# Editing a helical minibinder against a Caenorhabditis elegans But2 domain-containing protein

The starting design is a 72-residue minibinder, modelled with both of its helices lying across strands and loops of a But2 domain-containing protein from Caenorhabditis elegans.

Target: MHLLLIALALLSTAGAEYVHYPSNGCTRHNVMNGFQLKFEGPQGIFKNDHGVVSISFFCNPPDGLTNDAISNKLVVKPELPFGHWREIQWCPNGTVIIGIQTKSDRGRIDKAGITNFAAKCGRPEVRTGTETWAWENLDTFGGWDKEINCPVGEAMYRFRANIARGRGLFKFTHFSCNKVE

Starting design: MTEKEKLEAMLAILDGMIAVLSQKLFIMEEILDTDDDSPEYQKVKKKFDEAMDMWEEVFKMLVEVEKEEAEQ

The predicted pose of the binder on its target:
């Protein structure tokens, strides 16, 4: 069993254009309450790498009252030297990220390129059905994928992804939530 | 070798290093269920992060060389 799984894992990366980006997450019981996209768009230039080239998540206390964008930042590496950092999208004061949605473009060969991102903001213990979304309409190609939501009482704090080092973020393979007490 | 060719070769070496480290971390995370706070995991994660930082720096240099060649 374990040897077969190890062999399958090795084979899966041998022909892949993308690299497993290891788990990266907030520490000290912090959770995500904001994000920032680095985006290369149609500002008069069109390339194969059009879309989200990098993302930062901001880790703050789960009460949602702090917007520290400097000391508690998770950046998906490598940080590519093209594209532009968009305005930080903060959850409204008193709320944190309790769900997400990605927008993906099929591409010519691979349908997993991310072209936008939205965060569902709320209090972890309360589900009203009318929670606020933090995002920017970038008018990009692709379609919105299915929502990924935390269980009641939890907020997002950790992610896993696949990346193409010369193009940026390809897809999130997992988001983890943590219980907020 | 041209400056561009040297930088491309460095990226190829770093690509190989990153692929191996990435695979090791995948095995630790998904197969062995290793605690991400453990010293063993953090040692490999640090090497991965360092290789990614080096890749980033070399890639920035390559982008600058390509800009300079296009201007001439």

Helix 1 runs along target residues Val19 to Ser23, while helix 2 covers target Tyr21, Pro22 and the loop from Lys77 to Phe82. Acidic binder side chains pair with target Lys77, Arg158, Arg160 and Arg165.

All structures and outcomes here come from computation, not laboratory measurement. Each candidate is made from, and compared with, the best design so far, called the reference.

## M17E and W55Y

Binder Met17 in helix 1 has no steady target contact, while Trp55 in helix 2 rests on target Pro78 and Arg165. How do glutamate and tyrosine fare in their places?

Result: Predicted affinity decreases sharply, and the starting design remains the reference. The candidate cannot be placed reliably on the target, so contacts offer no explanation.

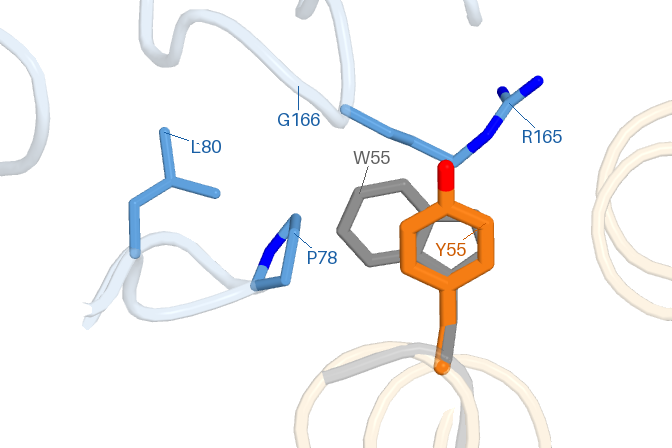
W55Y overlaid on the reference pose, with the old side chain gray, the new one orange, and target Pro78, Leu80, Arg165 and Gly166 blue. Here and below, any dashes link polar atoms that lie close in one sampled model; a bond that most other predictions lack is treated as absent in the text.

## E30I and Y41W

What happens when binder Glu30, salt-bridged to target Arg160, becomes isoleucine, and binder Tyr41, grazing target Pro22 and Ser23, becomes tryptophan?

Result: The candidate scores far below the reference and is dropped. Its binding position is uncertain. Isoleucine cannot keep the salt bridge, though the bulkier tryptophan may also contribute.

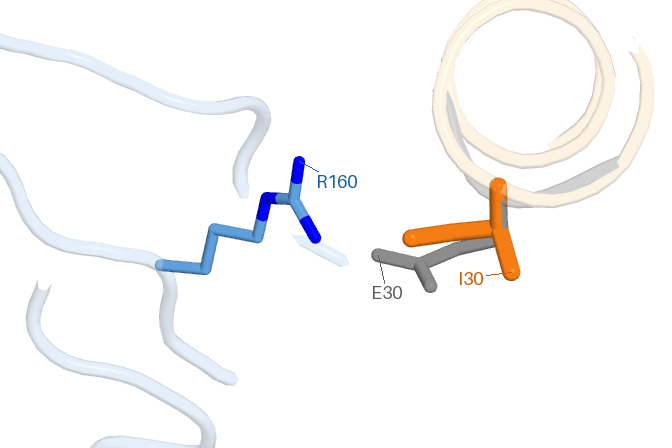
E30I overlaid on the reference pose beside target Arg160.

## Q23R, E29K and F48A

Binder Gln23 touches target Leu10, Glu29 hydrogen-bonds to target His20 and Ser23 and pairs with Arg160, and Phe48 covers target Tyr21 and Pro22. What follows from replacing all three?

Result: The edits are predicted to weaken binding greatly and are discarded. No dependable complex emerges. Lysine facing target Arg160 and the missing aromatic ring are both plausible causes.

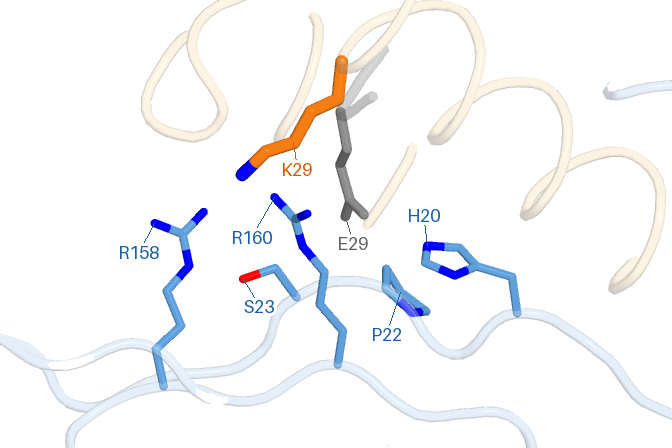
E29K overlaid on the reference pose near target His20, Ser23 and Arg160.

## L25A and D36E

Binder Leu25 in helix 1 meets target Pro22, and Asp36, in the loop between the helices, pairs with target Arg158. What if the first shrinks and the second lengthens?

Result: Predicted affinity increases greatly, making this the reference. Ala25 still meets Pro22, while Glu36 bridges to both target Arg158 and Arg160 and hydrogen-bonds to Ser23. Binder Asp37, Tyr41 and Lys45 gain polar contacts too. The longer acid and smaller alanine may let this end settle better, but their effects are not separated.

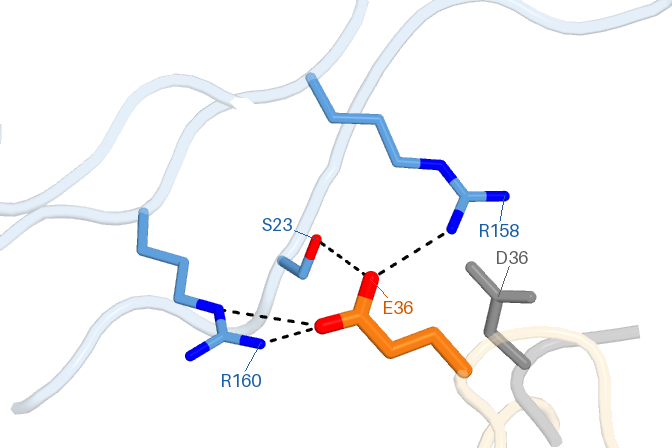
D36E with target Ser23, Arg158 and Arg160.

## A25R and F48V

Binder Ala25 and Phe48 both touch target Pro22, with the phenylalanine also against target Tyr21. How do arginine and valine compare?

Result: This is expected to be a much weaker binder and is set aside. Its placement is unreliable, perhaps because a long charged chain and the loss of a ring disturb the fit around Pro22.

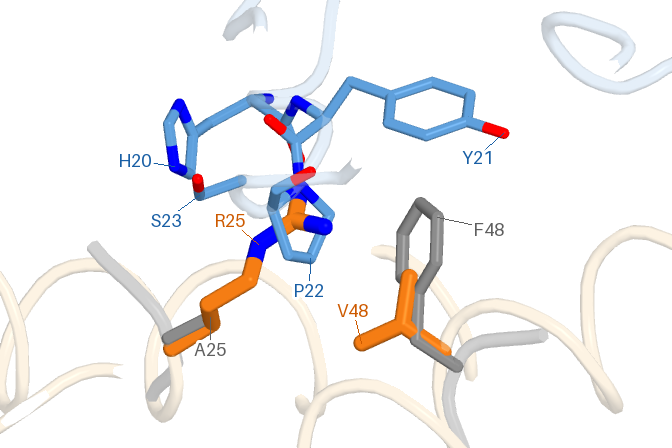
F48V and A25R overlaid on the reference pose along target His20 to Ser23.

## E29V, E56R and F59A

Binder Glu29 bonds with target His20, Ser23 and Arg160. In helix 2, Glu56 lies near the like-charged target Glu79, and Phe59 covers target Leu80 to Phe82. What does changing them together do?

Result: The candidate scores far below the reference, which stands. No trustworthy pose is found. Any relief of repulsion at Glu79 is probably outweighed by lost polar bonds or aromatic packing.

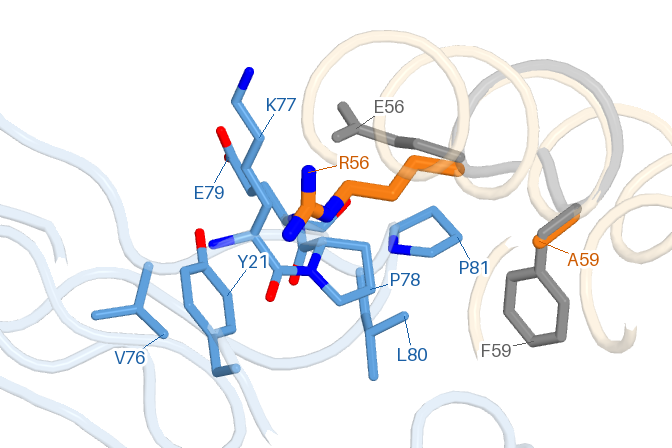
E56R and F59A overlaid on the reference pose along target Lys77 to Pro81.

## E36I, M52Y and V63E

Binder Glu36 pairs with target Arg158 and Arg160, Met52 lies against target Lys77, Pro78 and Arg165, and Val63 touches target Phe46 and Pro81. How do their replacements fare?

Result: A far poorer predicted binder results, and it is not kept. With the pose unresolved, lost salt bridges, crowding by tyrosine and a charge on a nonpolar patch all remain possible reasons.

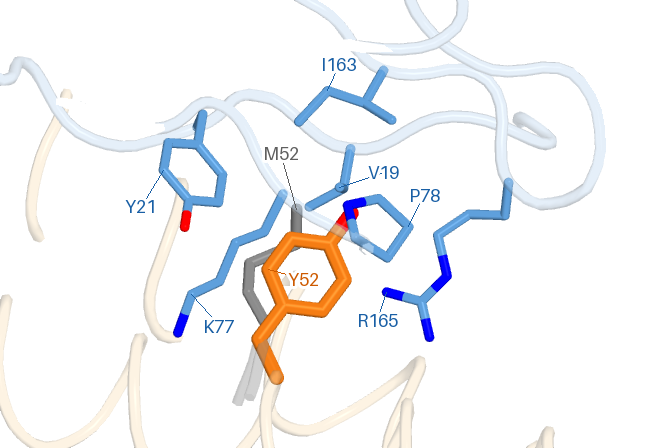
M52Y among target Tyr21, Lys77, Pro78 and Arg165.

## D53K, F59D and E69Y

In helix 2, Asp53 pairs with target Lys77, Phe59 covers target Leu80 to Phe82, and Glu69 has no steady partner. What is the effect of these edits?

Result: Predicted affinity decreases steeply, so the reference is unchanged. The candidate finds no convincing position. Lysine may repel Lys77, and aspartate probably suits the hydrophobic loop poorly.

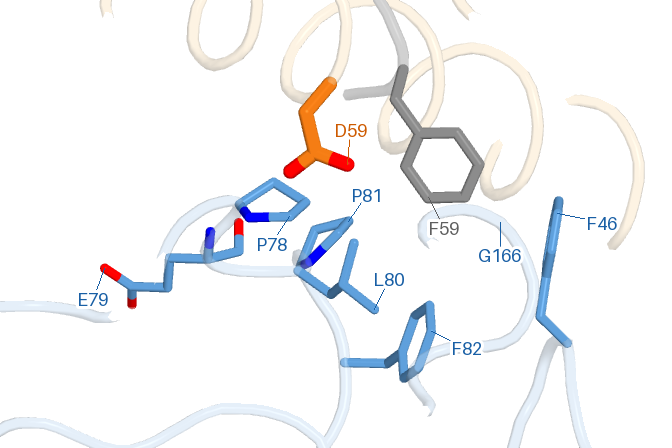
F59D overlaid on the reference pose beside target Leu80, Pro81 and Phe82.

## V63W and E66K

Toward the end of helix 2, Val63 touches target Phe46 and Pro81, and Glu66 only brushes Phe46. What do tryptophan and lysine do here?

Result: The pair is predicted to strengthen binding and enters the reference. Trp63 spreads over target Ala7, Ile45, Pro81 and Phe82, and Lys66 reaches target Leu10, although binder Phe59 loses Phe82. Broader hydrophobic coverage is a likely reason, with neither edit tested alone.

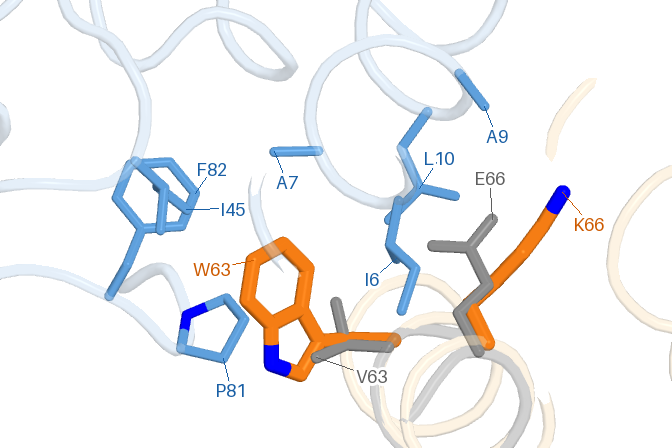
V63W and E66K, with the old binder overlaid on the new pose, near target Leu10, Ile45, Pro81 and Phe82.

## D15Y and K66F

Binder Asp15 pairs with target Arg165 and bonds to the Gly15 backbone, while Lys66 leans on target Leu10. What if both turn aromatic?

Result: The candidate is expected to be a much weaker binder and is dropped. No reliable complex is modelled, leaving the cause open.

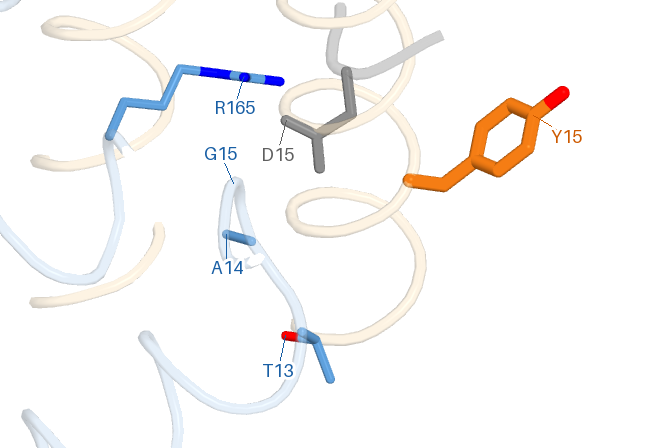
D15Y overlaid on the reference pose near target Thr13, Gly15 and Arg165.

## K45S and D49W

In helix 2, Lys45 hydrogen-bonds to target Ser23 and Asn24, and Asp49 scarcely reaches target Lys77. How does the design respond to serine and tryptophan?

Result: It scores below the reference and is not retained. Trp49 lies against target Tyr21, Asn24 and Lys77, but Ser45 hardly meets the target, and binder Glu29 loses its bond to Ser23. The added packing apparently does not repay the lost hydrogen bonds.

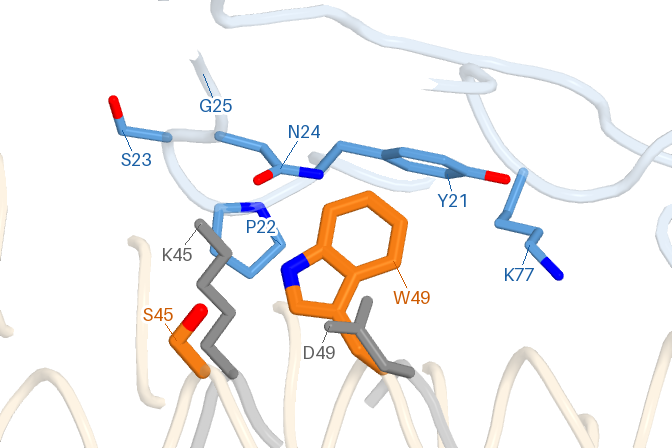
D49W and K45S with target Tyr21, Ser23, Asn24 and Lys77.

## D15W, F26M and W55Y

Binder Asp15 pairs with target Arg165, Phe26 rests on target His20, and Trp55 has contacts including target Pro78, Arg165 and Gly166. What does this combination bring?

Result: Predicted affinity increases, and the candidate becomes the reference. Trp15 trades the salt bridge for packing against target Val19, Ala164 and Arg165 and a bond to the Ala16 backbone. Met26 keeps His20, and Tyr55 bonds to the Gly166 backbone. The new packing and backbone bonds may together explain the gain. W55Y, earlier discarded alongside M17E, is evidently tolerated here.

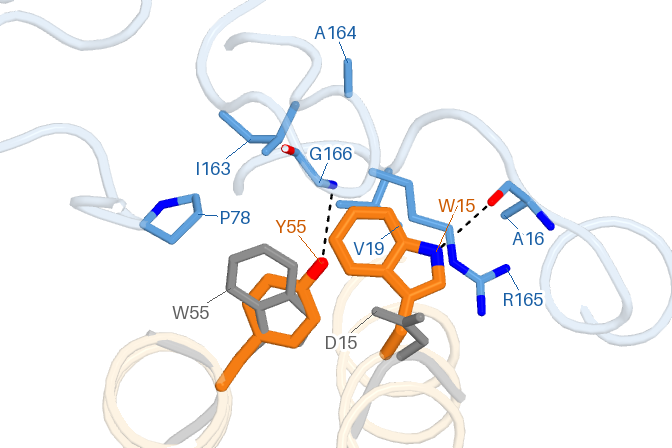
D15W and W55Y, with the old binder overlaid on the new pose, near target Ala16, Val19, Pro78, Arg165 and Gly166.

## E36K and E56H

Binder Glu36 pairs with target Arg158 and Arg160, while Glu56 sits against target Glu79. What comes of replacing both acids?

Result: This is a poorer predicted binder, so both glutamates stay. Lys36 still touches target Ser23 and Arg158 but forms no salt bridge. His56 keeps a backbone bond to Glu79 and adds target Leu80, making the charge reversal the likelier cause.

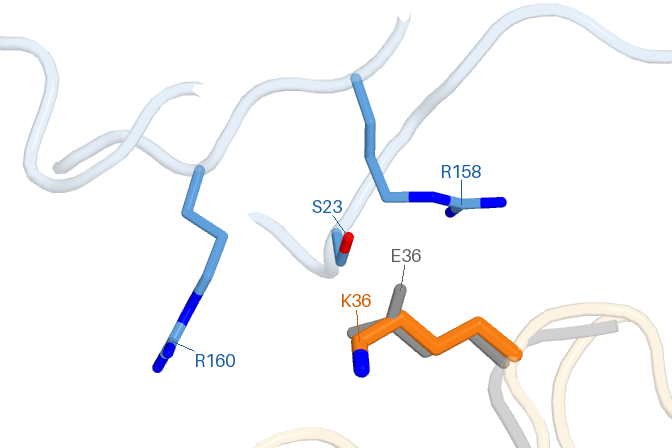
E36K with target Ser23, Arg158 and Arg160.

## M52V and E56W

Binder Met52 reaches target Lys77, Pro78 and Ile163, and Glu56 bonds to the backbone of target Glu79. What if the first becomes smaller and the second larger?

Result: The edits are predicted to weaken binding substantially and are rejected. Trp56 packs broadly over target Pro78 to Pro81 but loses the hydrogen bond, and Val52 reaches only Lys77. Helix 1 contacts also change, suggesting a shifted fit.

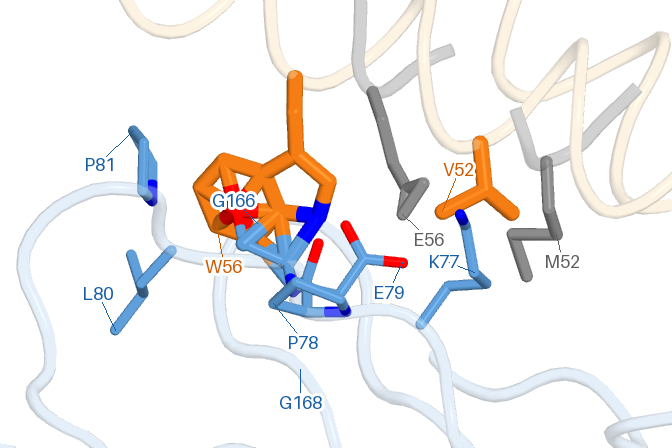
E56W and M52V along target Lys77 to Pro81 and Gly166.

## L7A, W15D and W63V

Binder Leu7 has no steady target contact, Trp15 covers target Val19, Ala164 and Arg165, and Trp63 covers target Ile45, Pro81 and Phe82. What if the leucine is trimmed and both tryptophans revert?

Result: Predicted affinity decreases greatly, and the reference holds. Ala7 stays off the interface, Asp15 regains its Arg165 salt bridge, and Val63 touches only Pro81. Lost packing from one or both tryptophans is the probable cost.

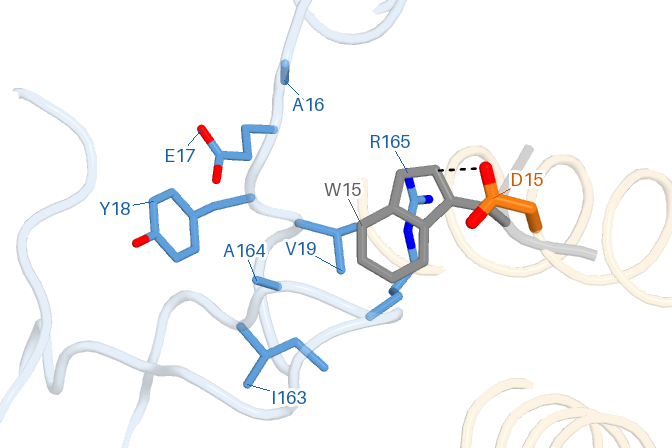
W15D with target Ala16, Val19, Ala164 and Arg165.

## I18M, K45R and Y55L

Binder Ile18 touches target Val19, Lys45 meets target Pro22 and Asn24, and Tyr55 rests on target Pro78 while bonding to Gly166. How do these substitutions compare?

Result: The candidate scores below the reference and is set aside. Met18 makes only glancing contact, Arg45 bonds to the target Ser23 backbone, and Leu55 keeps Pro78 without the Gly166 bond. Binder Glu29 also loses target His20, so several losses may add up.

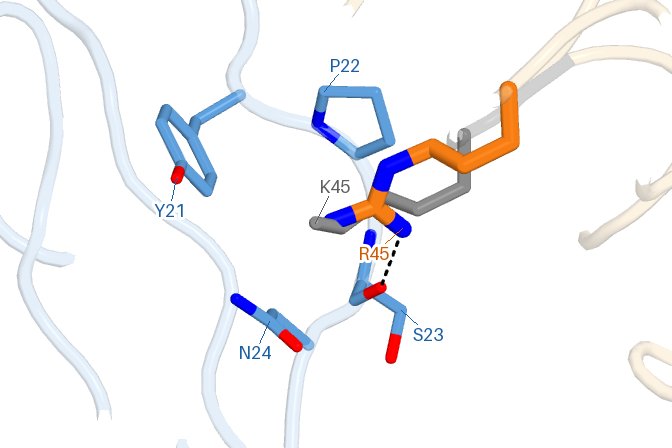
K45R beside target Tyr21 to Asn24.

## The resulting design

The best design carries D15W, L25A, F26M, D36E, W55Y, V63W and E66K, and is expected to be a much stronger binder than the start.

Final design: MTEKEKLEAMLAILWGMIAVLSQKAMIMEEILDTDEDSPEYQKVKKKFDEAMDMYEEVFKMLWEVKKEEAEQ

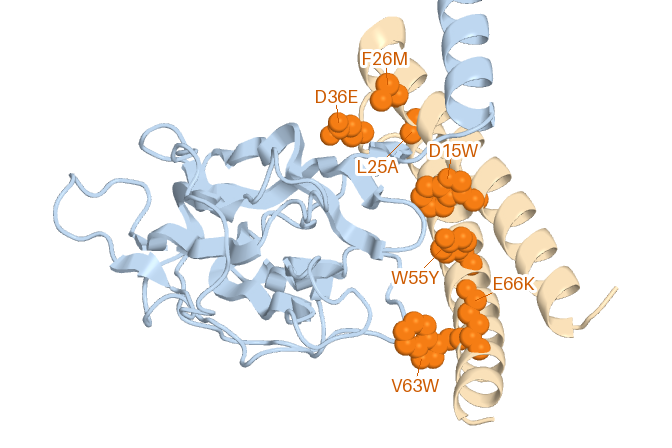
The final complex, with the target pale blue, the binder pale orange and side chains that differ from the start as orange spheres.

## What does this target want from a binder?

The predictions favor acids at binder positions 29, 30, 36 and 37, facing target Arg158 and Arg160, with glutamate at 36 reaching both. Around target Pro22, they favor a small residue at 25, phenylalanine at 48 and lysine at 45.

Elsewhere they favor large, mostly nonpolar binder side chains: Trp15 against target Val19 and Arg165, and Met52, Tyr55, Phe59 and Trp63 along the target loop from Lys77 to Phe82.

They disfavor positive charge facing the target's basic residues, acids on its hydrophobic patch, and bulk gained at the expense of existing contacts. Because every candidate combines edits, these preferences for individual positions remain inferences.